# Shaping a nanobody against quinol monooxygenase YgiN

How does a binder hold a surface where charged and nonpolar groups lie side by side? This site on Prevotella quinol monooxygenase YgiN mixes carboxylates, lysines and hydrocarbon patches, so a nanobody must cover the greasy parts without stranding the charges.

Target sequence: MVRVNSMFNVKDEADAQQVKQMARQLIEQSRLEEGNLSYDLFQGSTPTCLLFCETWLDNDAFKAHVASQHYTTIMPKIQKLIVGNKDLKIFEYE

Starting nanobody: EVQLLESGGGEVQPGGSLRLSCAASGFTVGTSVLSWYRQAPGKQREWVSVILDKGRTRYAESVKGRFTISRDNAKNTLYLQMSSLRAEDTAVYYCAKIYFYGSGSRDPVTAYWGQGTLVTVKP

Here is the predicted structure of the unmutated complex.
């Protein structure tokens, strides 16, 4: 299995709300993908810290996800709101 | 240097067929994640199909059963065989190589794009 955690900050609460709004379709479509086991967006301890948490059956499922329509159209819009870099962690496990 | 060169576009009648090619240099097609996208005038770029590094394929619902993605490792070339073409398939078609970084502070993916080849399905 593959776990993906992606943590990032946005400028302010308005941008955090905008990310949540854009992420609705990304989450919904990702959960329908073959090999997706979970896909969630969490808010951290501060209002401007956000975390995507994903679980995929294998690397093939995750690689297909990042090439998908919903990822390639939505994620770039979210990334325009990110300040600094993402903290991306990918874990493989049994 | 990574390069992707699309060819095989042109005009075709409804119901016709075309095969697009994407000649690659600077990397090995057979061990890469490669995708086709298209962009019709005035519309967003739309994902069409992907072939994964181990050969598994996926298709957008709008093209399933009509389009086939494949690769020829000896020629280092990606293909898109299109059949039963419709007016809504009119677009510039792009191939792309998808890179994965793994863990880090960046997006896990970067795409290298070709210049595109125009497919026009006559009304």
């Amino acid at each position: 299995m593959v776990r993906v955690n992606s943590m990032f900050n946005v400028k302010d609460e308005a941008d955090a709300q905008q990310v949540k709004q854009m992420a609705r379709q990304l989450i919904e479509q990702s959960r329908l993908e073959e090999g997706n086991l979970s896909y969630d967006l969490f808010q951290g301890s501060t209002p401007t810290c956000l975390l995507f948490c994903e679980t995929w059956l294998d690397n093939d499922a995750f690689k297909a996800h990042v090439a998908s329509q919903h990822y390639t159209t939505i994620m770039p819009k979210i990334q325009k709101l990110i300040v600094g870099n993402k903290d991306l962690k990918i874990f493989e496990y049994e | 240097e990574v390069q992707l060169l699309e060819s095989g576009g042109g005009e075709v009648q409804p119901g016709g067929s075309l095969r697009l090619s994407c000649a690659a240099s600077g990397f090995t097609v057979g061990t890469s994640v490669l995708s086709w996208y298209r962009q019709a005038p005035g519309k967003q770029r739309e994902w069409v199909s992907v072939i994964l590094d181990k050969g598994r394929t996926r298709y957008a619902e709008s093209v399933k059963g009509r389009f086939t993605i494949s690769r020829d490792n000896a020629k280092n070339t990606l293909y898109l065989q299109m059949s039963s073409l419709r007016a809504e398939d009119t677009a510039v078609y792009y191939c792309a190589k998808i890179y994965f970084y793994g863990s880090g502070s960046r997006d896990p993916v970067t795409a290298y794009w070709g210049q595109g080849t125009l497919v026009t399905v006559k009304p």

All structures and binding changes here are computed, not measured. Numbering runs sequentially along each chain, following no antibody scheme.

## L52I

Problem: With L52I in CDR2, is the modelled complex more or less stable?

Solution: Far less stable. Leu52 rests against the target's Asp60, Lys63 and Ala64, whereas the isoleucine candidate cannot be placed reliably. Branching nearer the backbone may fit this helix poorly.

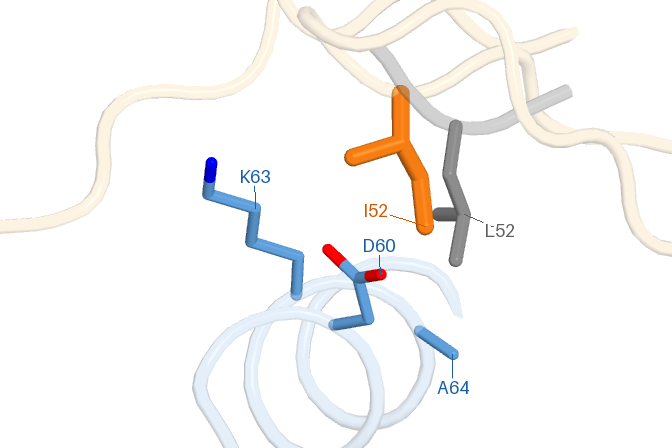
L52I near target Asp60, Lys63 and Ala64, with the old side chain gray, the new orange and target residues blue. Only one of the repeated predictions is pictured each time, with dashes for its possible hydrogen bonds; a bond that most other predictions lack is treated as absent in the text.

## R56Y

Problem: Is predicted binding weaker or stronger with R56Y in CDR2?

Solution: Much weaker, with no dependable binding geometry. Arg56 has no consistent target partner in the starting design, so its contacts do not explain the loss.

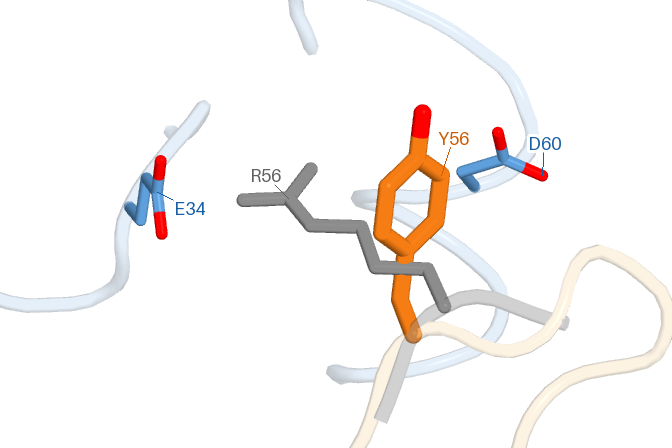
R56Y near target Glu34 and Asp60.

## L52R

Problem: How does L52R fare in the predictions against the best design so far?

Solution: Far worse, and its placement is uncertain. A long, charged arginine probably cannot reproduce leucine's compact packing beside the target's Lys63 and Ala64.

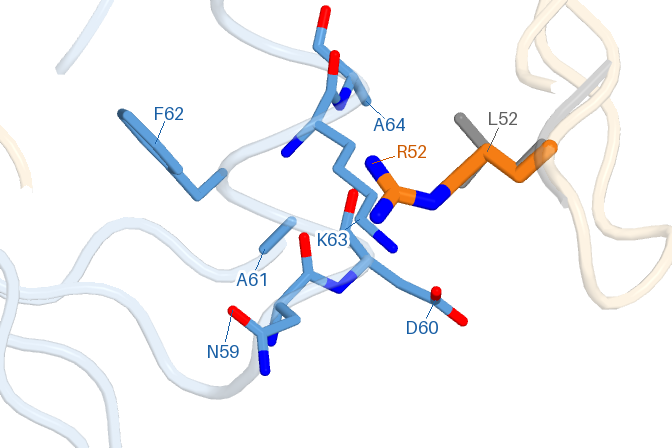
L52R laid onto the earlier design's pose, near target Asp60, Lys63 and Ala64.

## V109A

Problem: Is V109A in CDR3 harmful or helpful to the modelled complex?

Solution: Very helpful, and it is carried forward. Val109 lies against the target's Val66 and Tyr71, while alanine only grazes Val66, and framework Gln44 now reaches target Thr73. Removing bulk may let the whole nanobody settle more comfortably.

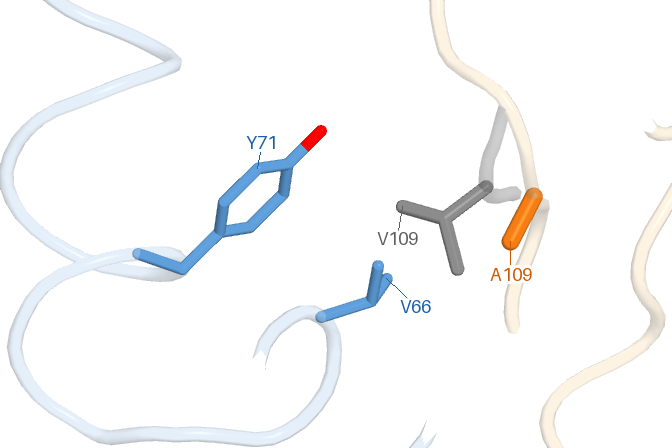
V109A near target Val66 and Tyr71.

## F100M

Problem: What is the predicted effect of F100M, in CDR3, on binding?

Solution: Unfavourable. Methionine keeps phenylalanine's contacts with target Lys63 and Val66 and adds Phe62. Other contacts come and go, and binder Ser103 loses its hydrogen bond to target Ile90. The rigid ring may brace the loop better than a flexible chain.

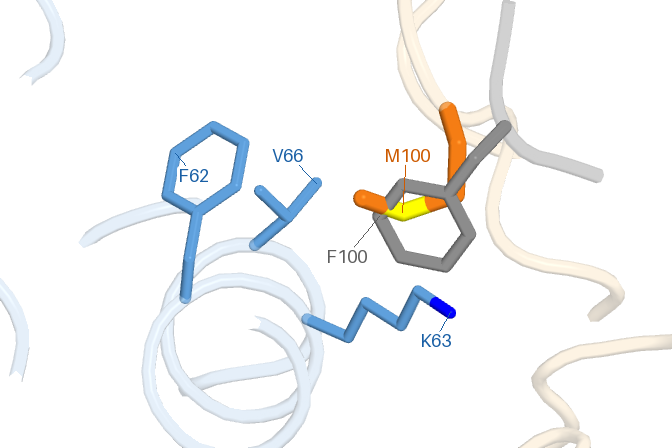
F100M near target Phe62, Lys63 and Val66.

## P108D

Problem: Imagine changing the best design so far only by P108D. How does predicted affinity compare?

Solution: It is lower. This CDR3 proline touches target Phe62 and Leu88. Aspartate keeps Leu88, hydrogen-bonds to Tyr71 and pairs with Lys86, but loses Phe62. The polar bonds may not repay dehydrating a carboxylate and loosening the loop.

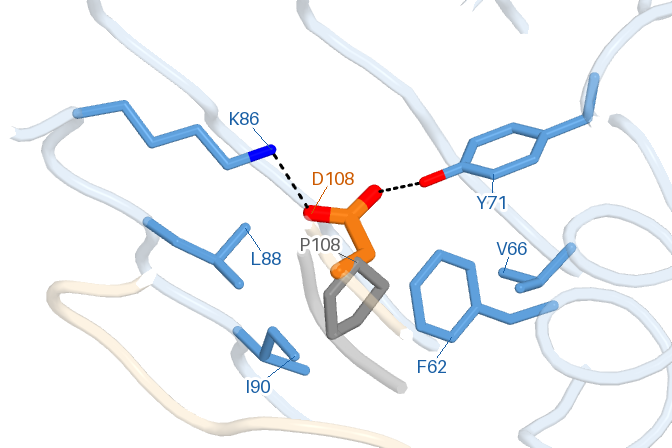
P108D near target Phe62, Tyr71, Lys86 and Leu88.

## R56Y alongside V109A

Problem: With Ala109 in the binder, does R56Y make the modelled complex more or less stable?

Solution: Far less stable. Arg56 now forms salt bridges with target Glu34 and Asp58, while tyrosine merely leans on Asp60. This acidic patch appears to want a positive charge.

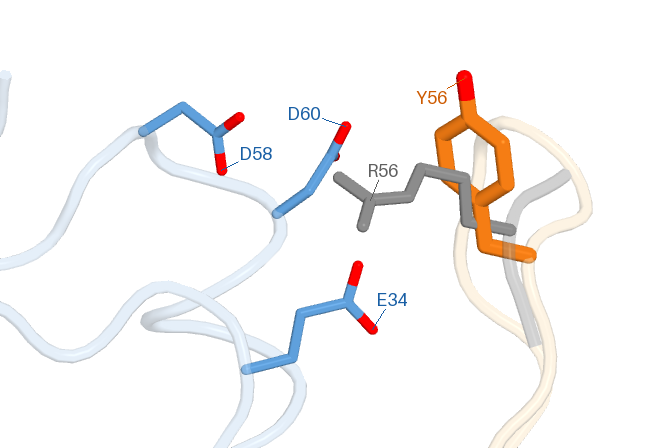
R56Y near target Glu34, Asp58 and Asp60.

## R58I

Problem: Weaker or stronger: predicted binding with R58I in CDR2?

Solution: Much weaker. Arg58 engages both the charge and the backbone of target Glu34 and touches Ala64; isoleucine keeps only Ala64. Binder Arg56 also loses its bridge to target Asp58. A short, branched side chain may unsettle the neighbourhood beyond its own lost bonds.

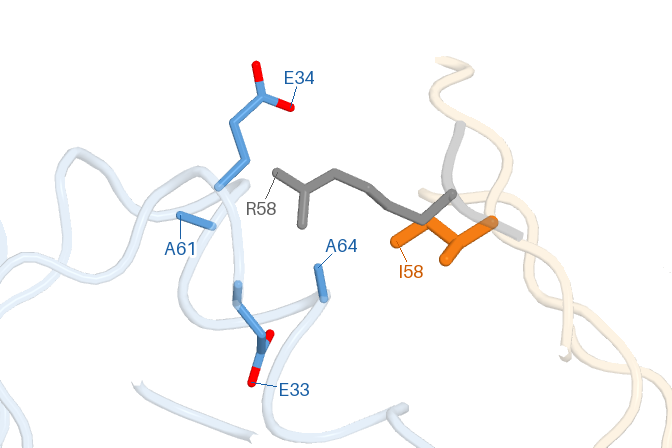
R58I near target Glu33, Glu34 and Ala64.

## D53Q

Problem: How is the candidate with D53Q in CDR2 expected to fare?

Solution: Far worse, with no trustworthy placement. Asp53 forms a salt bridge with target Lys63, despite sitting near the like-charged Asp60. Neutral glutamine would remove both attraction and repulsion, and the attraction seems to matter more.

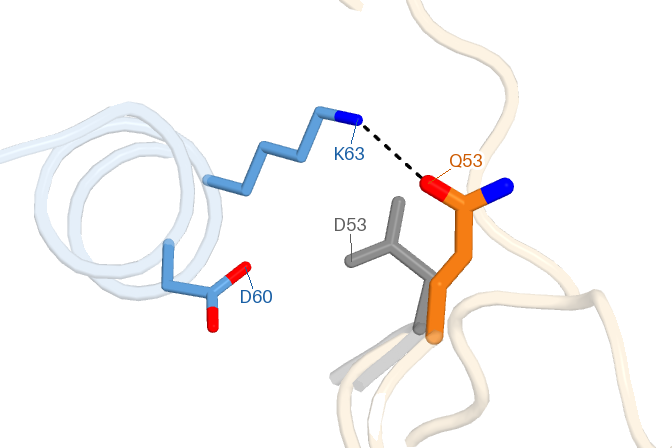
D53Q near target Asp60 and Lys63.

## D53W

Problem: Does D53W help or harm the modelled complex?

Solution: It harms it greatly, leaving the geometry uncertain. Tryptophan cannot replace the salt bridge to target Lys63, and its bulk may crowd the helix.

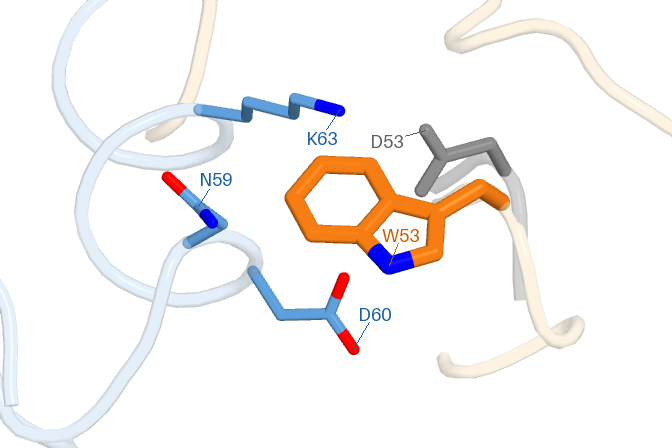
D53W laid onto the earlier design's pose, near target Asn59, Asp60 and Lys63.

## D53G

Problem: What does D53G do to predicted binding?

Solution: Binding suffers badly. Glycine gives up target Lys63 and scarcely reaches Asp60, while binder Val50 and Ile98 lose contact with target Ala67. Small, polar and bulky replacements all do poorly, which suggests that the charge is what counts.

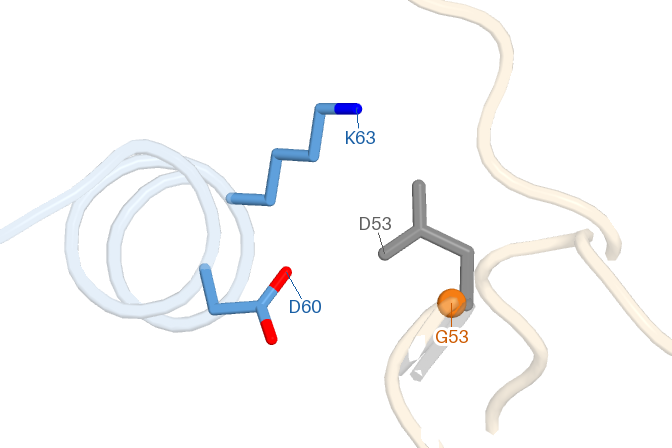
D53G near target Asp60 and Lys63.

## S103D

Problem: Suppose the only change is S103D in CDR3. Where does predicted affinity go?

Solution: Down. Serine and aspartate both hydrogen-bond to the backbone of target Ile90, so the contacts leave this result unexplained.

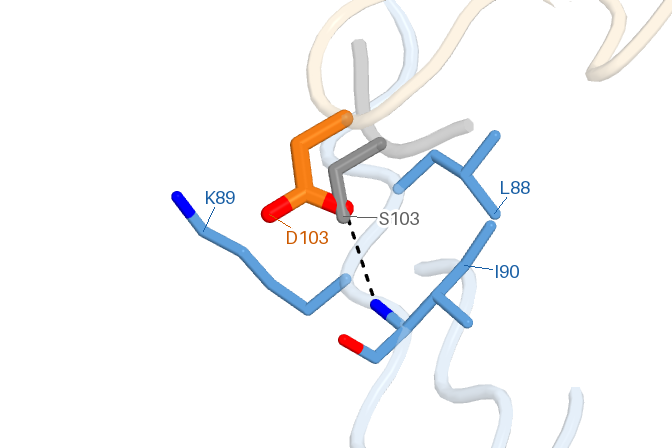
S103D near target Leu88, Lys89 and Ile90.

## S105A

Problem: If S105A goes into CDR3, is the modelled complex more or less stable?

Solution: About equally stable, so serine stays. Ser105 touches target Asn85 and makes a backbone hydrogen bond with Lys86; alanine only brushes Lys86 and Leu88. Serine's contacts seem dispensable, or are offset as binder Tyr37 meets target Thr72.

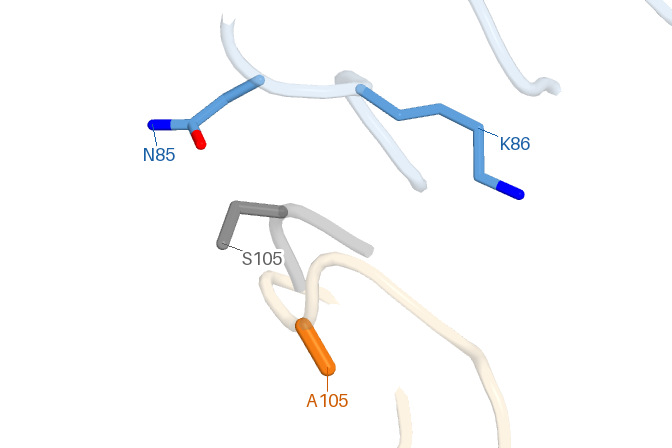
S105A near target Asn85 and Lys86.

## K54S

Problem: Is binding expected to be weaker or stronger with K54S in CDR2?

Solution: Stronger, and it joins V109A. Lysine hardly reaches target Asp60, whereas serine hydrogen-bonds to it, although binder Ser105 loses its bond to target Lys86. A short, well-placed hydroxyl apparently offers more than an opposite charge on a long, mobile chain.

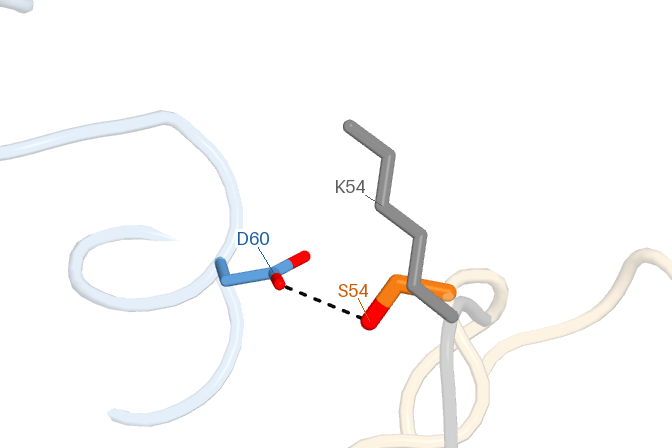
K54S near target Asp60.

## R106Y

Problem: How does R106Y in CDR3 fare in the predictions?

Solution: Worse. Arg106 hydrogen-bonds to target Asn85, while tyrosine finds no lasting partner. Binder Ser103 and Pro108 also release target Ile90 and Phe62, respectively, suggesting that the ring disturbs the loop.

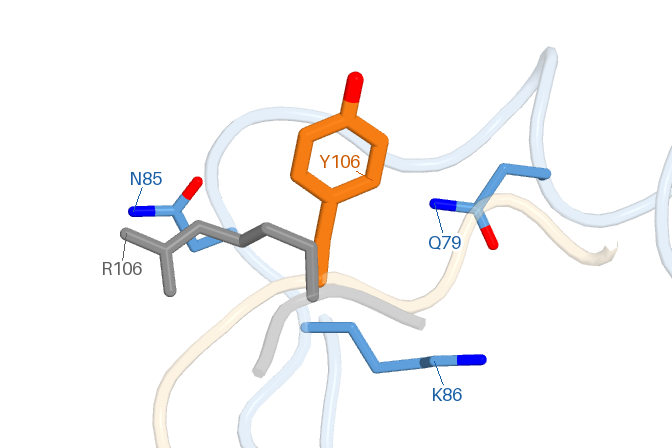
R106Y near target Gln79, Asn85 and Lys86.

## A111F

Problem: Picture the best design so far with A111F in CDR3. How does computed affinity compare?

Solution: It is higher, and the replacement is kept. Alanine makes no regular contact, but phenylalanine reaches target Val66 and Thr72, plausibly covering exposed nonpolar surface. Binder Arg106 also settles against target Lys86.

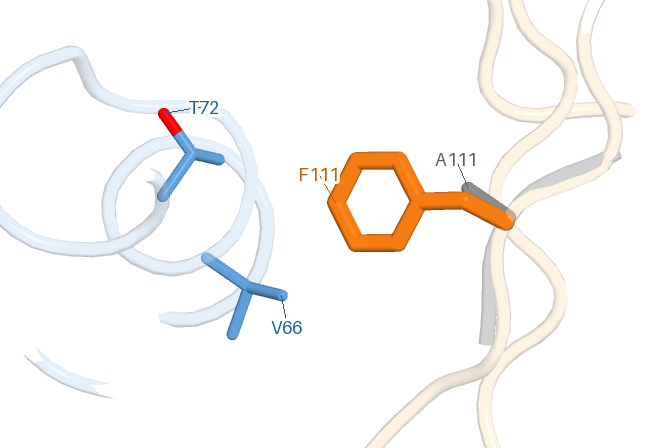
A111F near target Val66 and Thr72.

## S35M

Problem: Does S35M in CDR1 leave the modelled complex more or less stable?

Solution: Far less stable. Serine just skims target Ala67, and methionine presses against it, but binder Tyr37 and Arg106 lose their packing against target Thr72 and Lys86, respectively. The longer chain may act as a wedge.

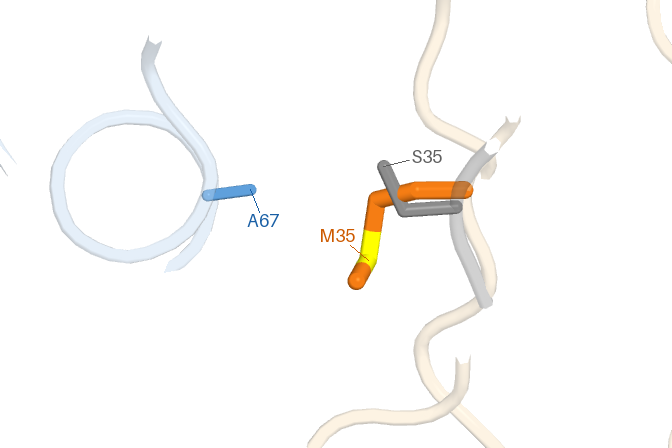
S35M near target Ala67.

## R106P

Problem: Weaker or stronger: predicted binding with R106P?

Solution: Neither, so arginine stays. Proline loses the hydrogen bond to target Gly84 but keeps the packing and backbone hydrogen bond with Lys86. Binder Gly104 also loses its bond to target Leu88. Considering the tyrosine result too, fit at position 106 seems more important than charge.

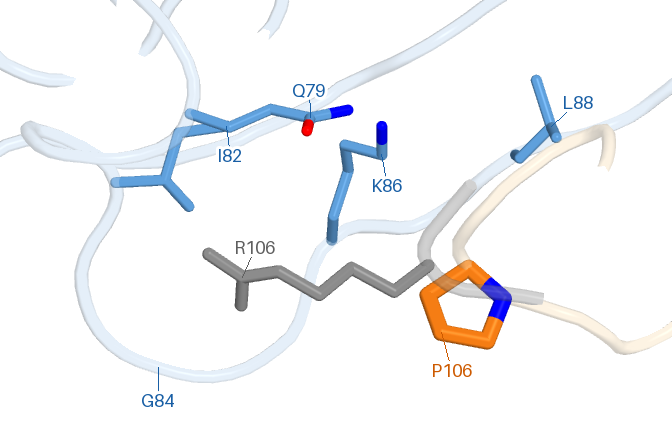
R106P near target Gly84, Lys86 and Leu88.

## R58Y

Problem: How is R58Y expected to fare against the best design so far?

Solution: About equally, and it is not adopted. Tyrosine keeps target Ala64 and loses Glu34, as isoleucine does, so its direct contacts do not explain the difference. The ring may fit better, or there may be less to lose, since Arg58 in this design no longer forms a salt bridge with Glu34.

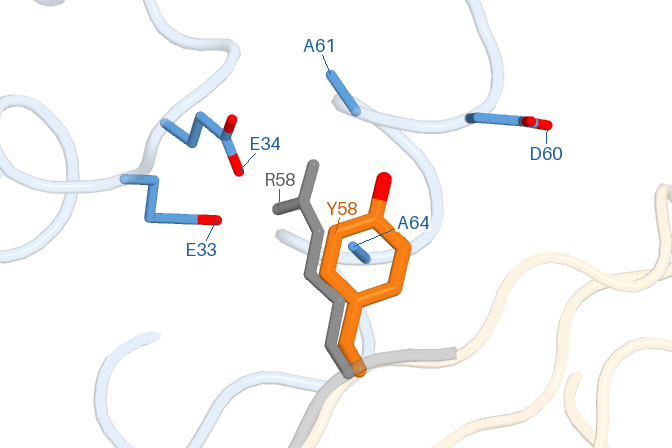
R58Y near target Glu33, Glu34 and Ala64.

## K54S/V109A/A111F

The best design overall carries K54S/V109A/A111F and is predicted to bind far better than the start.

Final sequence: EVQLLESGGGEVQPGGSLRLSCAASGFTVGTSVLSWYRQAPGKQREWVSVILDSGRTRYAESVKGRFTISRDNAKNTLYLQMSSLRAEDTAVYYCAKIYFYGSGSRDPATFYWGQGTLVTVKP

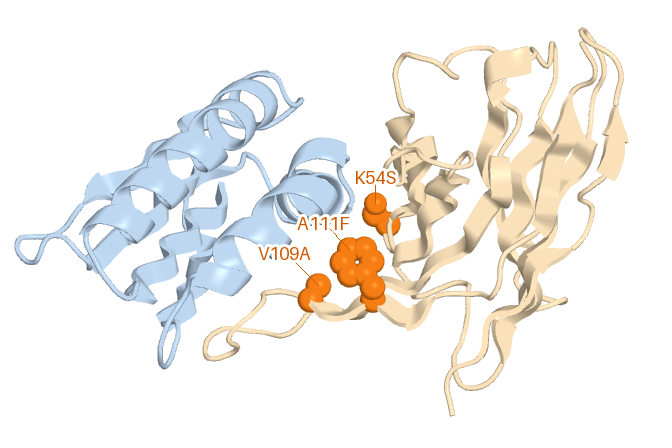
The final complex, with the target pale blue, the binder pale orange and the K54S/V109A/A111F side chains as orange spheres.

What, then, does this target want? In the binder's CDR2, the predictions favour leucine at 52 against the helix, aspartate at 53 for target Lys63, a small hydroxyl at 54 for Asp60, and arginine at 56 for Glu34, Asp58 and Asp60. Position 58 accepts arginine or tyrosine. Framework Tyr37 and Trp47 also contact the target, though no candidate tests them.

In CDR3, they favour phenylalanines at 100 and 111 around target Val66, serine at 103 beside the Ile90 backbone, proline at 108 against Phe62 and Leu88, and a small alanine at 109. Position 105 tolerates alanine, and 106 proline.

They disfavour replacing the binder's Leu52, neutralising Asp53 or Arg56, and introducing methionine at 35 or 100, isoleucine at 58, aspartate at 103 or 108, or tyrosine at 106. A new contact appears to help only when the rest of the interface can accommodate it.